Student: The target is a DUF424 family protein from the TACK group, with this sequence: MSRDIFYVDIRYSPRYGQFITVYDKDVKERHEVFKDKTYTKIVNKDELIQLFKSSISIILYGKKCIEIGIKERFIHPDAVAKQYGVEVAIYIDTRRS

The starting antibody Fv is: VH: QVQLVQSGAEVKKPGSSVKVSCKASGGPIFLLAISWVRQAPGQGLEWMGWILQIRGLENYAQKFQGRVIITADESSNTAYMELNSLKSEDTAVYYCAKVDYFYTRFEEPKLTQAMDIWGQGTMVTVSS VL: DIVLTQTPLSLPVSLGDQASISCRSSQSLLDSNGNTSLHWYLQKPGQSPKLLIYKVSNRASGVPDRFSGSGSGTDFTLKISRVEAEDLGVYFCSQSPLYGYFTFGAGTKLELK

Co-folded model of the target and the binder:
């Protein structure tokens, strides 16, 4: 659990701040749709949580990153869907950070 | 408290295009999921597509794929629906609506997954 | 694509009557999380549709308790316990999986006899 890694694509808007897209290890490495998606860095759980806190928008692909997002209260459990057989959740901070 | 106000009625010839506007107040439109729905005279509701501009996410109904383009302009706080290659069958009232798909970190768990706020509608008539 | 079939298409009533409107889905609307995103909208004459009931049985803000929704799987019902004049119009059922496509039933016109 604490040894899990996540692939993260980090984008920055000068006006709105940081946007991230996060993939579970198995999703990024094995899934036909996601294996070729770009990423910026690979992070552990603690680094991922810090990225959540500094991001105005978060897209999560996979059960593990979503569970972290729910536990840290960024993702509501009812806001989880499936795309291409993979769990997806989307968070947007409408308060403007 | 978001409100959506649409542009006025339009009359178009077959083969032309129409671009309907949907101006938001009470919140920045680029943070909203905006959907477009049409209703031909005396008929039911037909979903066309939605976008979430800040993340570049979009879905279009298969019937309209390739003919409809949904966009939003941050500076004017306005969403647009452009429908190309108009036919008489495209005569309808066109609505924009906010889709309630997204939570903030601190919102209560009451996501509806529905179109909770609608514009007033824009009549588009396609005739020779 | 999911098809929603509403019955009846026209429902004549007297004020004070109970009214019942059915929506049947071509596929189960129960998702893998146990949620069912089946909604009801009311379009009053000359107005935009307005959300009435979301996720089968939840009333939208400001909707009177004479409106109730029920059902599961493929079969859903909207009931009005005592029809009032402001309830007249066209009722649409709709389904919308999260981040997905919307579909609508054909509508049920609630009208005075």
């Amino acid at each position: 659990m604490s040894r899990d890694i996540f692939y993260v694509d980090i984008r920055y808007s000068p006006r709105y701040g940081q946007f991230i897209t996060v993939y579970d290890k198995d999703v990024k490495e094995r899934h036909e749709v996601f294996k070729d998606k770009t990423y910026t860095k690979i992070v552990n759980k603690d680094e991922l949580i810090q990225l959540f806190k500094s991001s105005i928008s978060i897209i999560l692909y996979g059960k593990k990153c979503i569970e972290i997002g729910i536990k840290e209260r960024f993702i509501h459990p009812d806001a989880v869907a499936k795309q291409y057989g993979v769990e997806v959740a989307i968070y947007i901070d409408t308060r403007r950070s | 408290q978001v409100q959506l106000v649409q542009s006025g009625a339009e009359v178009k010839k077959p083969g032309s295009s129409v671009k309907v506007s949907c101006k938001a107040s009470g919140g920045p439109i680029f943070l909203l999921a905006i959907s477009w729905v049409r209703q031909a005279p005396g008929q039911g509701l037909e979903w066309m597509g939605w976008i979430l501009q800040i993340r570049g996410l979009e879905n279009y109904a298969q019937k309209f794929q390739g003919r409809v383009i949904i966009t939003a302009d941050e500076s004017s706080n306005t969403a647009y629906m452009e429908l190309n290659s108009l036919k008489s069958e495209d005569t309808a009232v066109y609505y924009c609506a906010k889709v309630d798909y997204f939570y903030t970190r601190f919102e209560e768990p009451k996501l509806t997954q529905a179109m909770d706020i609608w514009g007033q509608g824009t009549m588009v008539t396609v005739s020779s | 694509d999911i098809v929603l079939t509403q019955t009846p298409l026209s429902l004549p009533v007297s004020l004070g009557d109970q009214a019942s409107i059915s929506c049947r889905s071509s596929q189960s609307l129960l998702d893998s999380n146990g949620n069912t995103s089946l909604h009801w909208y009311l379009q009053k004459p000359g107005q935009s549709p307005k959300l009435l009931i979301y996720k089968v049985s939840n009333r939208a803000s400001g909707v009177p308790d004479r409106f109730s929704g029920s059902g599961s799987g493929t079969d859903f019902t909207l009931k009005i316990s005592r029809v009032e004049a402001e309830d007249l119009g066209v009722y649409f059922c709709s389904q919308s999986p999260l981040y997905g496509y919307f579909t609508f039933g054909a509508g049920t016109k609630l009208e005075l006899k």

Tutor: None of these binders has been made or tested, so every structure and binding effect is a prediction.

Student: Numbering sequentially along the heavy chain (HC) and light chain (LC), with unprefixed residues belonging to the target, what do HC F106R, HC L111V and LC D31Q do?

Tutor: Together they are predicted to be beneficial, and the mutant becomes the baseline. HC Arg106 lies against Arg95, as the phenylalanine did, despite their like charges, and the other two positions make no lasting contact. LC Asn35 gains a hydrogen bond to Asp78, but the contacts leave the improvement largely unexplained.

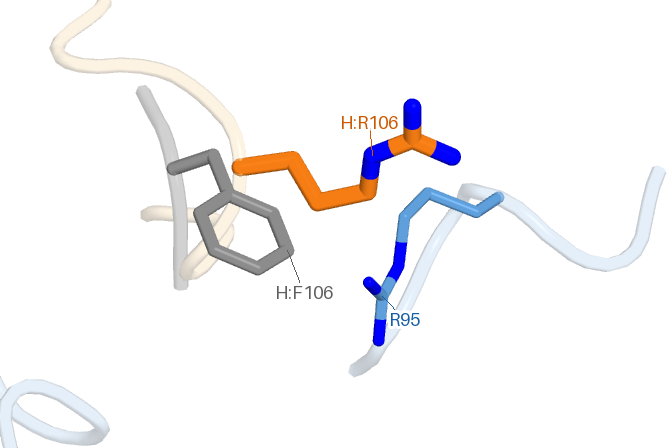
HC F106R beside Arg95, with the old side chain gray, the new one orange and the target blue. Here and below, any dashes link polar atoms that lie close in one sampled model; the text follows the consensus of the predictions, so the two can differ.

Student: What about HC Y103R, HC T104S and LC S32N?

Tutor: The predicted effect is neutral, so the baseline stays. HC Tyr103 rested against His76, Asp78 and Ala79, whereas arginine only grazes Tyr91, Ile92 and Thr94. A new backbone hydrogen bond from HC Ser104 to Thr94 may compensate. LC position 32 has little contact either way.

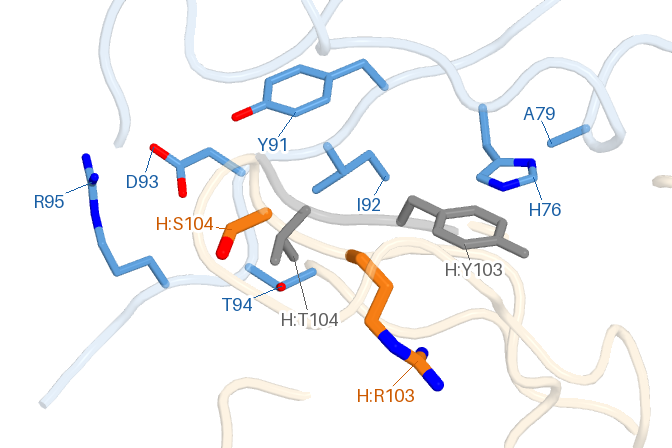
HC Y103R and T104S near His76, Ala79 and Tyr91 through Arg95.

Student: And HC R106N with LC K55P and LC Y99F?

Tutor: That mutant is predicted to be strongly deleterious. LC Phe99 keeps the nonpolar contacts with Ala81, Val88 and Ile90 but, lacking a hydroxyl, loses the hydrogen bonds to the Ala79 and Ile90 backbone. HC Asn106 leaves Arg95, and LC Pro55 gives up a faint contact with Asp78. Any of these could contribute.

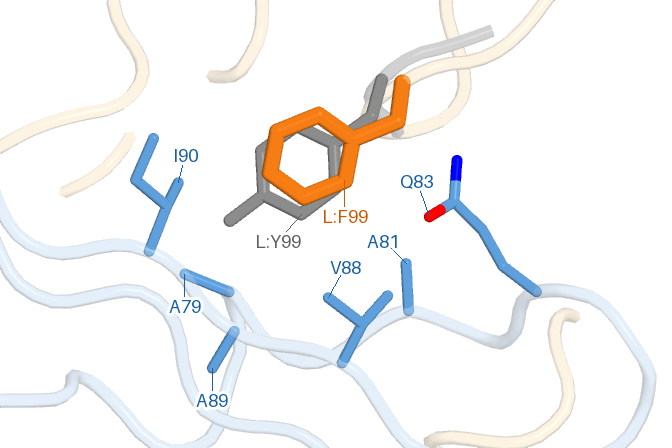
LC Y99F among Ala79, Ala81, Val88 and Ile90.

Student: How do HC R55Q and LC S32K fare?

Tutor: They are predicted to be deleterious. HC Arg55 lies along Phe19, Ser57 and Ile59, hydrogen bonding to Thr21, Ser57 and the Ile20 backbone. The shorter glutamine keeps Ser57 and Ile59 and bonds to Arg11, but loses the rest. LC Lys32 also brings a positive charge near Lys82.

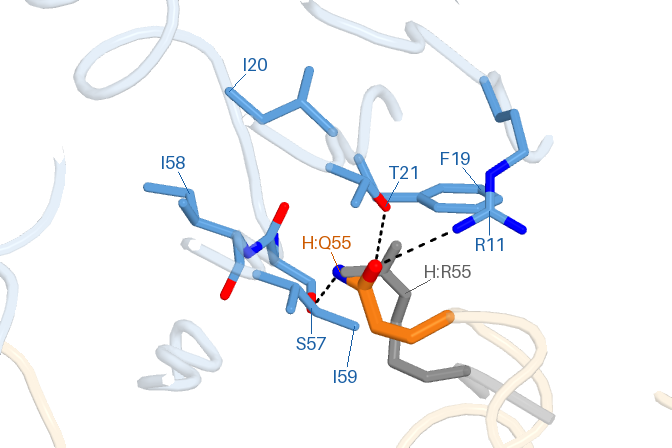
HC R55Q near Arg11, Phe19, Thr21, Ser57 and Ile59.

Student: What happens with HC L52G, HC Q113V and LC N33D?

Tutor: The prediction is strongly deleterious, and the binding geometry is too uncertain to read new contacts. In the baseline, HC Leu52 covers Ile92, HC Gln113 bonds to the Asp78 backbone, and LC Asn33 bonds to that of Asp78 and Val80. Glycine has no side chain to cover anything, and neither valine nor aspartate has the amide hydrogen those bonds probably need.

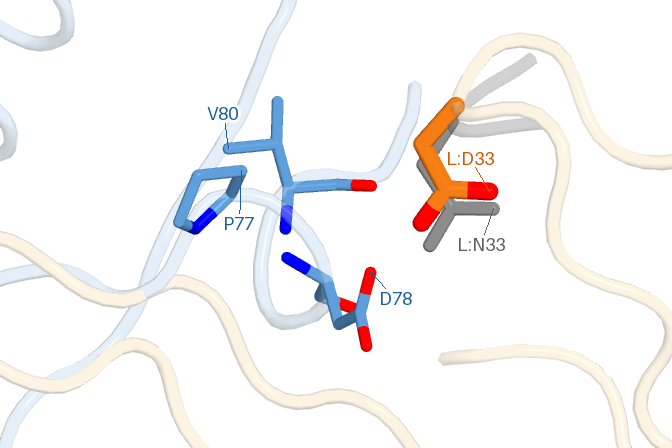
LC N33D laid onto the baseline pose beside Pro77, Asp78 and Val80.

Student: Suppose HC R55Q is paired with HC Y103S?

Tutor: The pair is predicted to be strongly deleterious. HC Ser103 trades the ring's contacts for a hydrogen bond to the His76 backbone and main-chain pairing with Ile90 and Ile92. However, HC Gln55 again loses Phe19, Ile20 and Thr21, while HC Leu31 and HC Ile54 leave Tyr16, and HC Leu52 leaves Ile92.

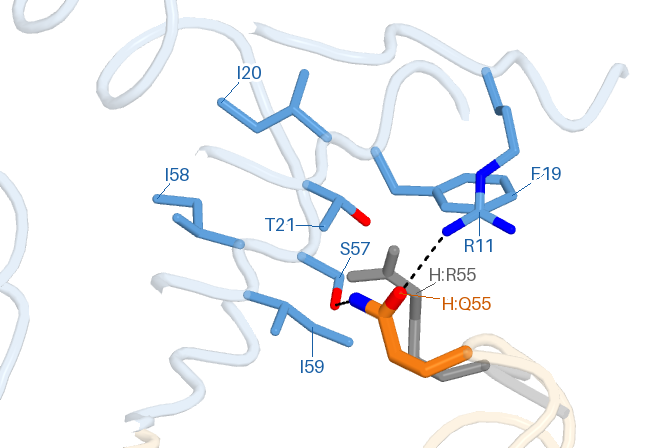
HC R55Q facing Arg11, Phe19 through Thr21 and Ser57 through Ile59.

Student: And HC Y103S with LC N35T?

Tutor: This is predicted to be beneficial and becomes the baseline. HC Ser103 makes the same hydrogen bonds and also touches Tyr91, while HC Thr104 pairs with the Thr94 backbone and HC Arg106 bonds to that of Glu72. A small residue plausibly lets the loop settle against the target's strand. LC Thr35 rests against Asp78 instead of bonding to it. The contrast with the previous mutant suggests that losing HC Arg55 is costly.

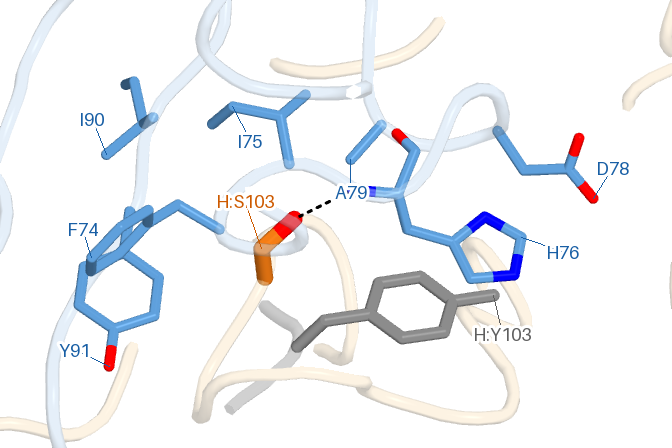
HC Y103S between Phe74 through His76 and Ile90 and Tyr91.

Student: What of HC L52I with LC T35N?

Tutor: A strongly deleterious effect is predicted. HC Ile52, branching nearer its backbone, only brushes Ile92, where leucine fitted snugly. LC Asn35 regains its hydrogen bond to Asp78. These modest changes hardly explain so large a drop.

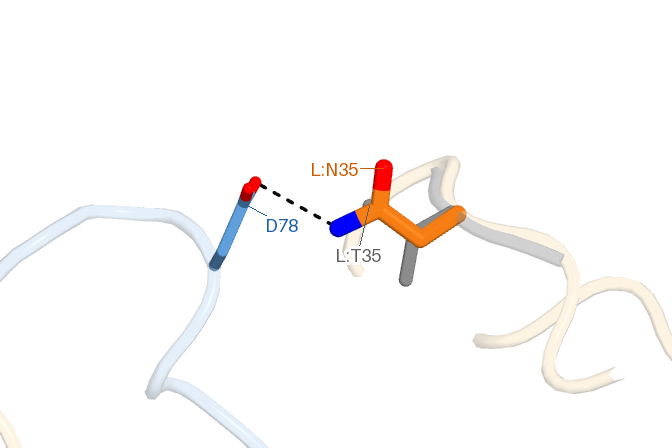
LC T35N beside Asp78.

Student: How about HC E107R, HC P109D and HC Q113E?

Tutor: These are predicted to be strongly deleterious. HC Glu107 lay against Arg73 and paired with its backbone; arginine loses both contacts, perhaps through repulsion. HC Asp109 loses the backbone bond to His76, and HC Glu113 the bond to Asp78, itself acidic. The loop's bonds to Thr94 and Glu72 go too.

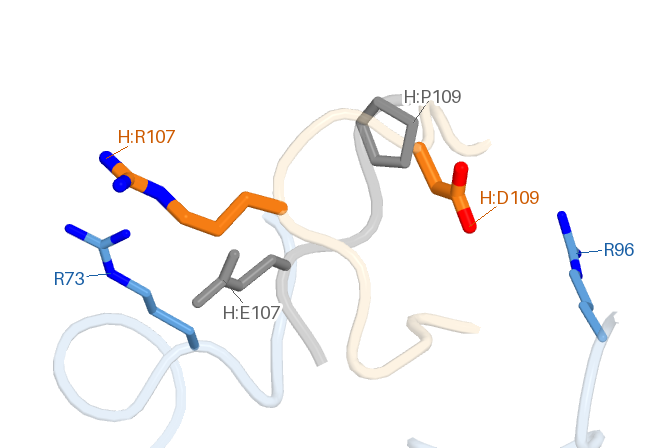
HC E107R and P109D with Arg73 and Arg96.

Student: What do LC G100T and LC Y101P do?

Tutor: They are predicted to be beneficial, giving a new baseline. Neither position holds the target before or after, so they may act by stiffening or reshaping their loop. HC Leu57 gains Ile59 and Ile90, and HC Tyr101 gains Ala79, although hydrogen bonds from HC Pro109 to His76 and LC Asn33 to Asp78 disappear.

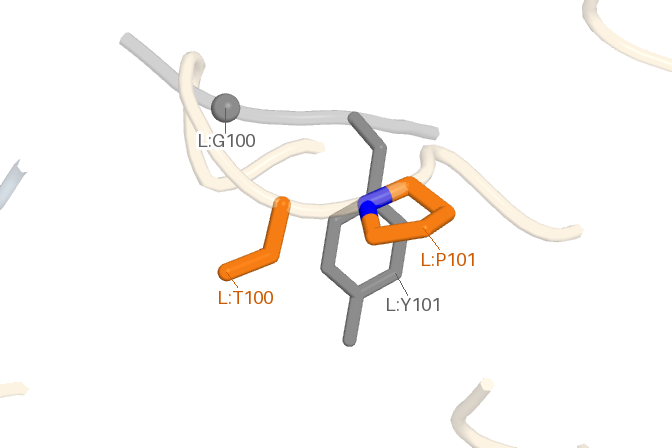
LC G100T and Y101P, with the old binder laid onto the new pose and no target residue near enough to draw.

Student: And HC R55Y, HC L57F and LC Y99L?

Tutor: The mutant is predicted to be deleterious. HC Tyr55 preserves the packing and the Ser57 bond and adds one to the Ile58 backbone, but misses Ile20 and Thr21. HC Phe57 keeps Ile59 but not Ile90. LC Tyr99, which in this baseline lies against Lys82, Gln83 and Val88, gives way to a leucine touching only Ala81.

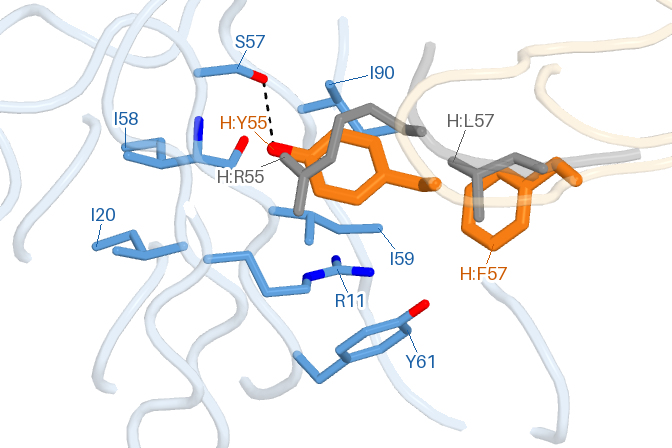
HC R55Y and L57F near Ile20, Ser57 through Ile59 and Ile90.

Student: What about HC R55N, HC F102H and HC R106Y?

Tutor: They are predicted to be strongly deleterious, and the binder shifts position. The short HC Asn55 retains only Ile59, and HC Tyr106 loses Glu72 and Phe74. HC His102 still meets Ile90 and adds Ile92, though a polar ring may suit those isoleucines less well.

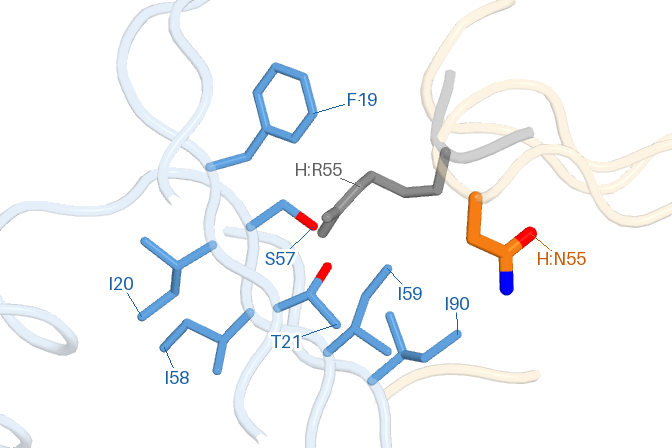
HC R55N near Phe19, Thr21, Ser57 and Ile59.

Student: How does HC R55Q do alongside HC T104F and HC E108S?

Tutor: Deleterious is the prediction. HC Phe104 keeps the pairing with Thr94 and adds contact with Ile92, but HC Gln55 holds only Ser57 and Ile59, and HC Ser108 scarcely reaches His76, which glutamate lay against. As with every replacement of HC Arg55, HC Ile54 loses Tyr16.

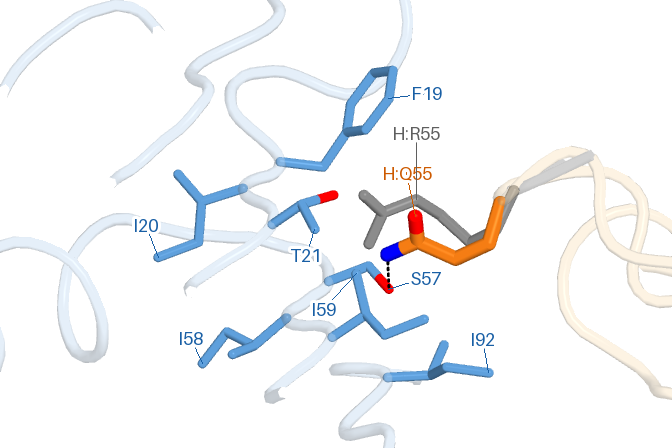
HC R55Q with Phe19 through Thr21, Ser57 through Ile59 and Ile92.

Student: And HC Y101R, HC K110Y and LC T35D?

Tutor: That combination is predicted to be strongly deleterious. HC Tyr101 covered Ala79 and Ala81, a small nonpolar patch that arginine hardly meets. LC Asp35 puts a negative charge beside Asp78, probably a further cost. HC position 110 only skims His76 either way.

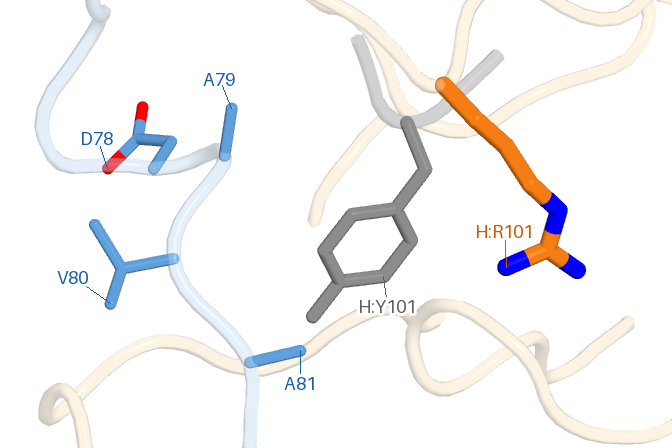
HC Y101R beside Asp78 through Ala81.

Student: What follows from HC P28F and HC S103D?

Tutor: A strongly deleterious result is predicted. HC Phe28 touches Ser97, as proline did. HC Asp103 keeps the main-chain pairing and the His76 bond, but loses Tyr91 and serine's bond to the Phe74 backbone. A charge may be hard to accommodate so close to Ile75.

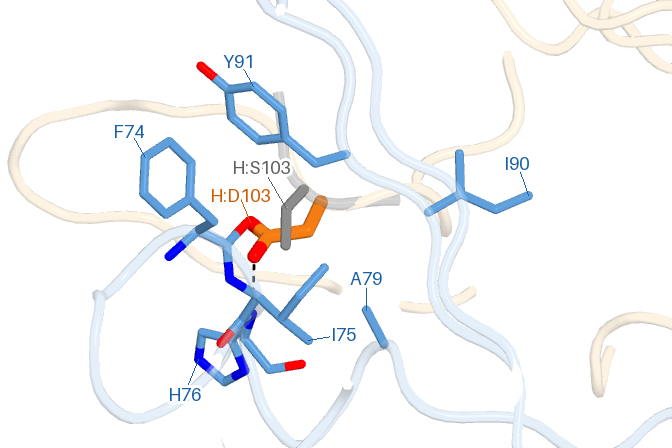
HC S103D among Phe74, Ile75, His76, Ile90 and Tyr91.

Student: What about HC I54V, HC Y101E and HC S103A?

Tutor: These are predicted to be strongly deleterious. HC Ala103 still pairs with the strand but has no hydroxyl for the Phe74 and His76 backbone. HC Glu101 largely leaves the alanine patch, and HC Val54 keeps Phe19 but swaps Tyr16 for Ile92.

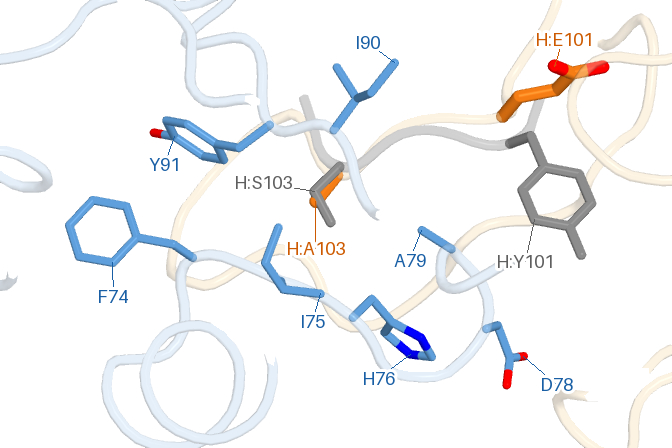
HC S103A and Y101E near Phe74, His76, Ala79 and Tyr91.

Student: And HC S103Y, HC V111P and LC T35N?

Tutor: The predicted effect is strongly deleterious. HC Tyr103 meets Ile75 and His76 but forfeits all of serine's hydrogen bonds, including the strand pairing. HC Pro111 loses valine's contacts with His76, Asp78 and Ala79, while LC Asn35 bonds to the Asp78 backbone.

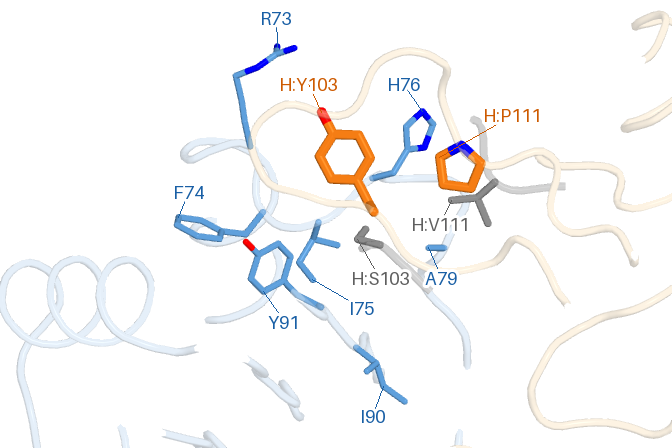
HC S103Y and V111P near Phe74 through His76, Ala79 and Ile90.

Student: How do HC R105A and LC L98G fare?

Tutor: They are predicted to be strongly deleterious. HC Ala105 touches Arg95 without the former like charge, but LC Gly98 gives up most of leucine's contact with Ala81. HC Tyr101 also loses Ala79, so uncovering that patch may outweigh any electrostatic relief.

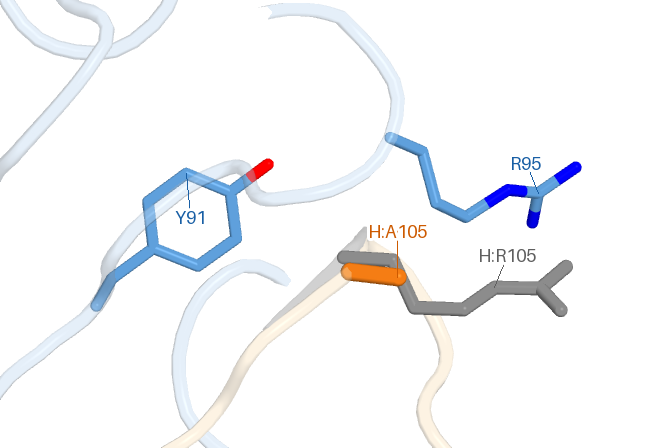
HC R105A beside Tyr91 and Arg95.

Student: Which design is best overall, and what does this target want?

Tutor: It carries HC Y103S, F106R and L111V with LC D31Q, N35T, G100T and Y101P. It is predicted to bind far better than the start, with a confidently modelled interface: VH: QVQLVQSGAEVKKPGSSVKVSCKASGGPIFLLAISWVRQAPGQGLEWMGWILQIRGLENYAQKFQGRVIITADESSNTAYMELNSLKSEDTAVYYCAKVDYFSTRREEPKVTQAMDIWGQGTMVTVSS VL: DIVLTQTPLSLPVSLGDQASISCRSSQSLLQSNGTTSLHWYLQKPGQSPKLLIYKVSNRASGVPDRFSGSGSGTDFTLKISRVEAEDLGVYFCSQSPLYTPFTFGAGTKLELK

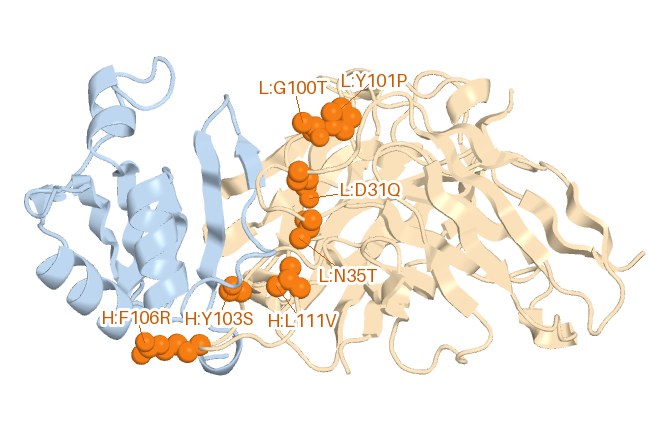
The final complex, target pale blue and binder pale orange, with side chains that differ from the start as orange spheres.

Tutor: The mutations all come in groups, so individual roles are inferred. The predictions favor a small hydroxyl side chain at HC 103, bonding to the Phe74 and His76 backbone while the main chain at HC 103 and 104 pairs with Ile90, Ile92 and Thr94. They favor arginine at HC 55, long enough to span Phe19 and Ile59 while bonding to Ile20, Thr21 and Ser57.

Around these, they favor nonpolar cover: HC Leu52, HC Leu57 and HC Phe102 on the target's isoleucines, HC Ile54 on Tyr16 and Phe19, and HC Tyr101, HC Val111 and LC Leu98 over Ala79 and Ala81. HC Arg106, HC Glu107 and HC Gln113 add bonds to the target's backbone, and LC Tyr99 covers Val88. The things to avoid are bulk or charge at HC 103, charge at HC 101, acidic residues beside Asp78, and shrinking the side chains that cover the nonpolar patches.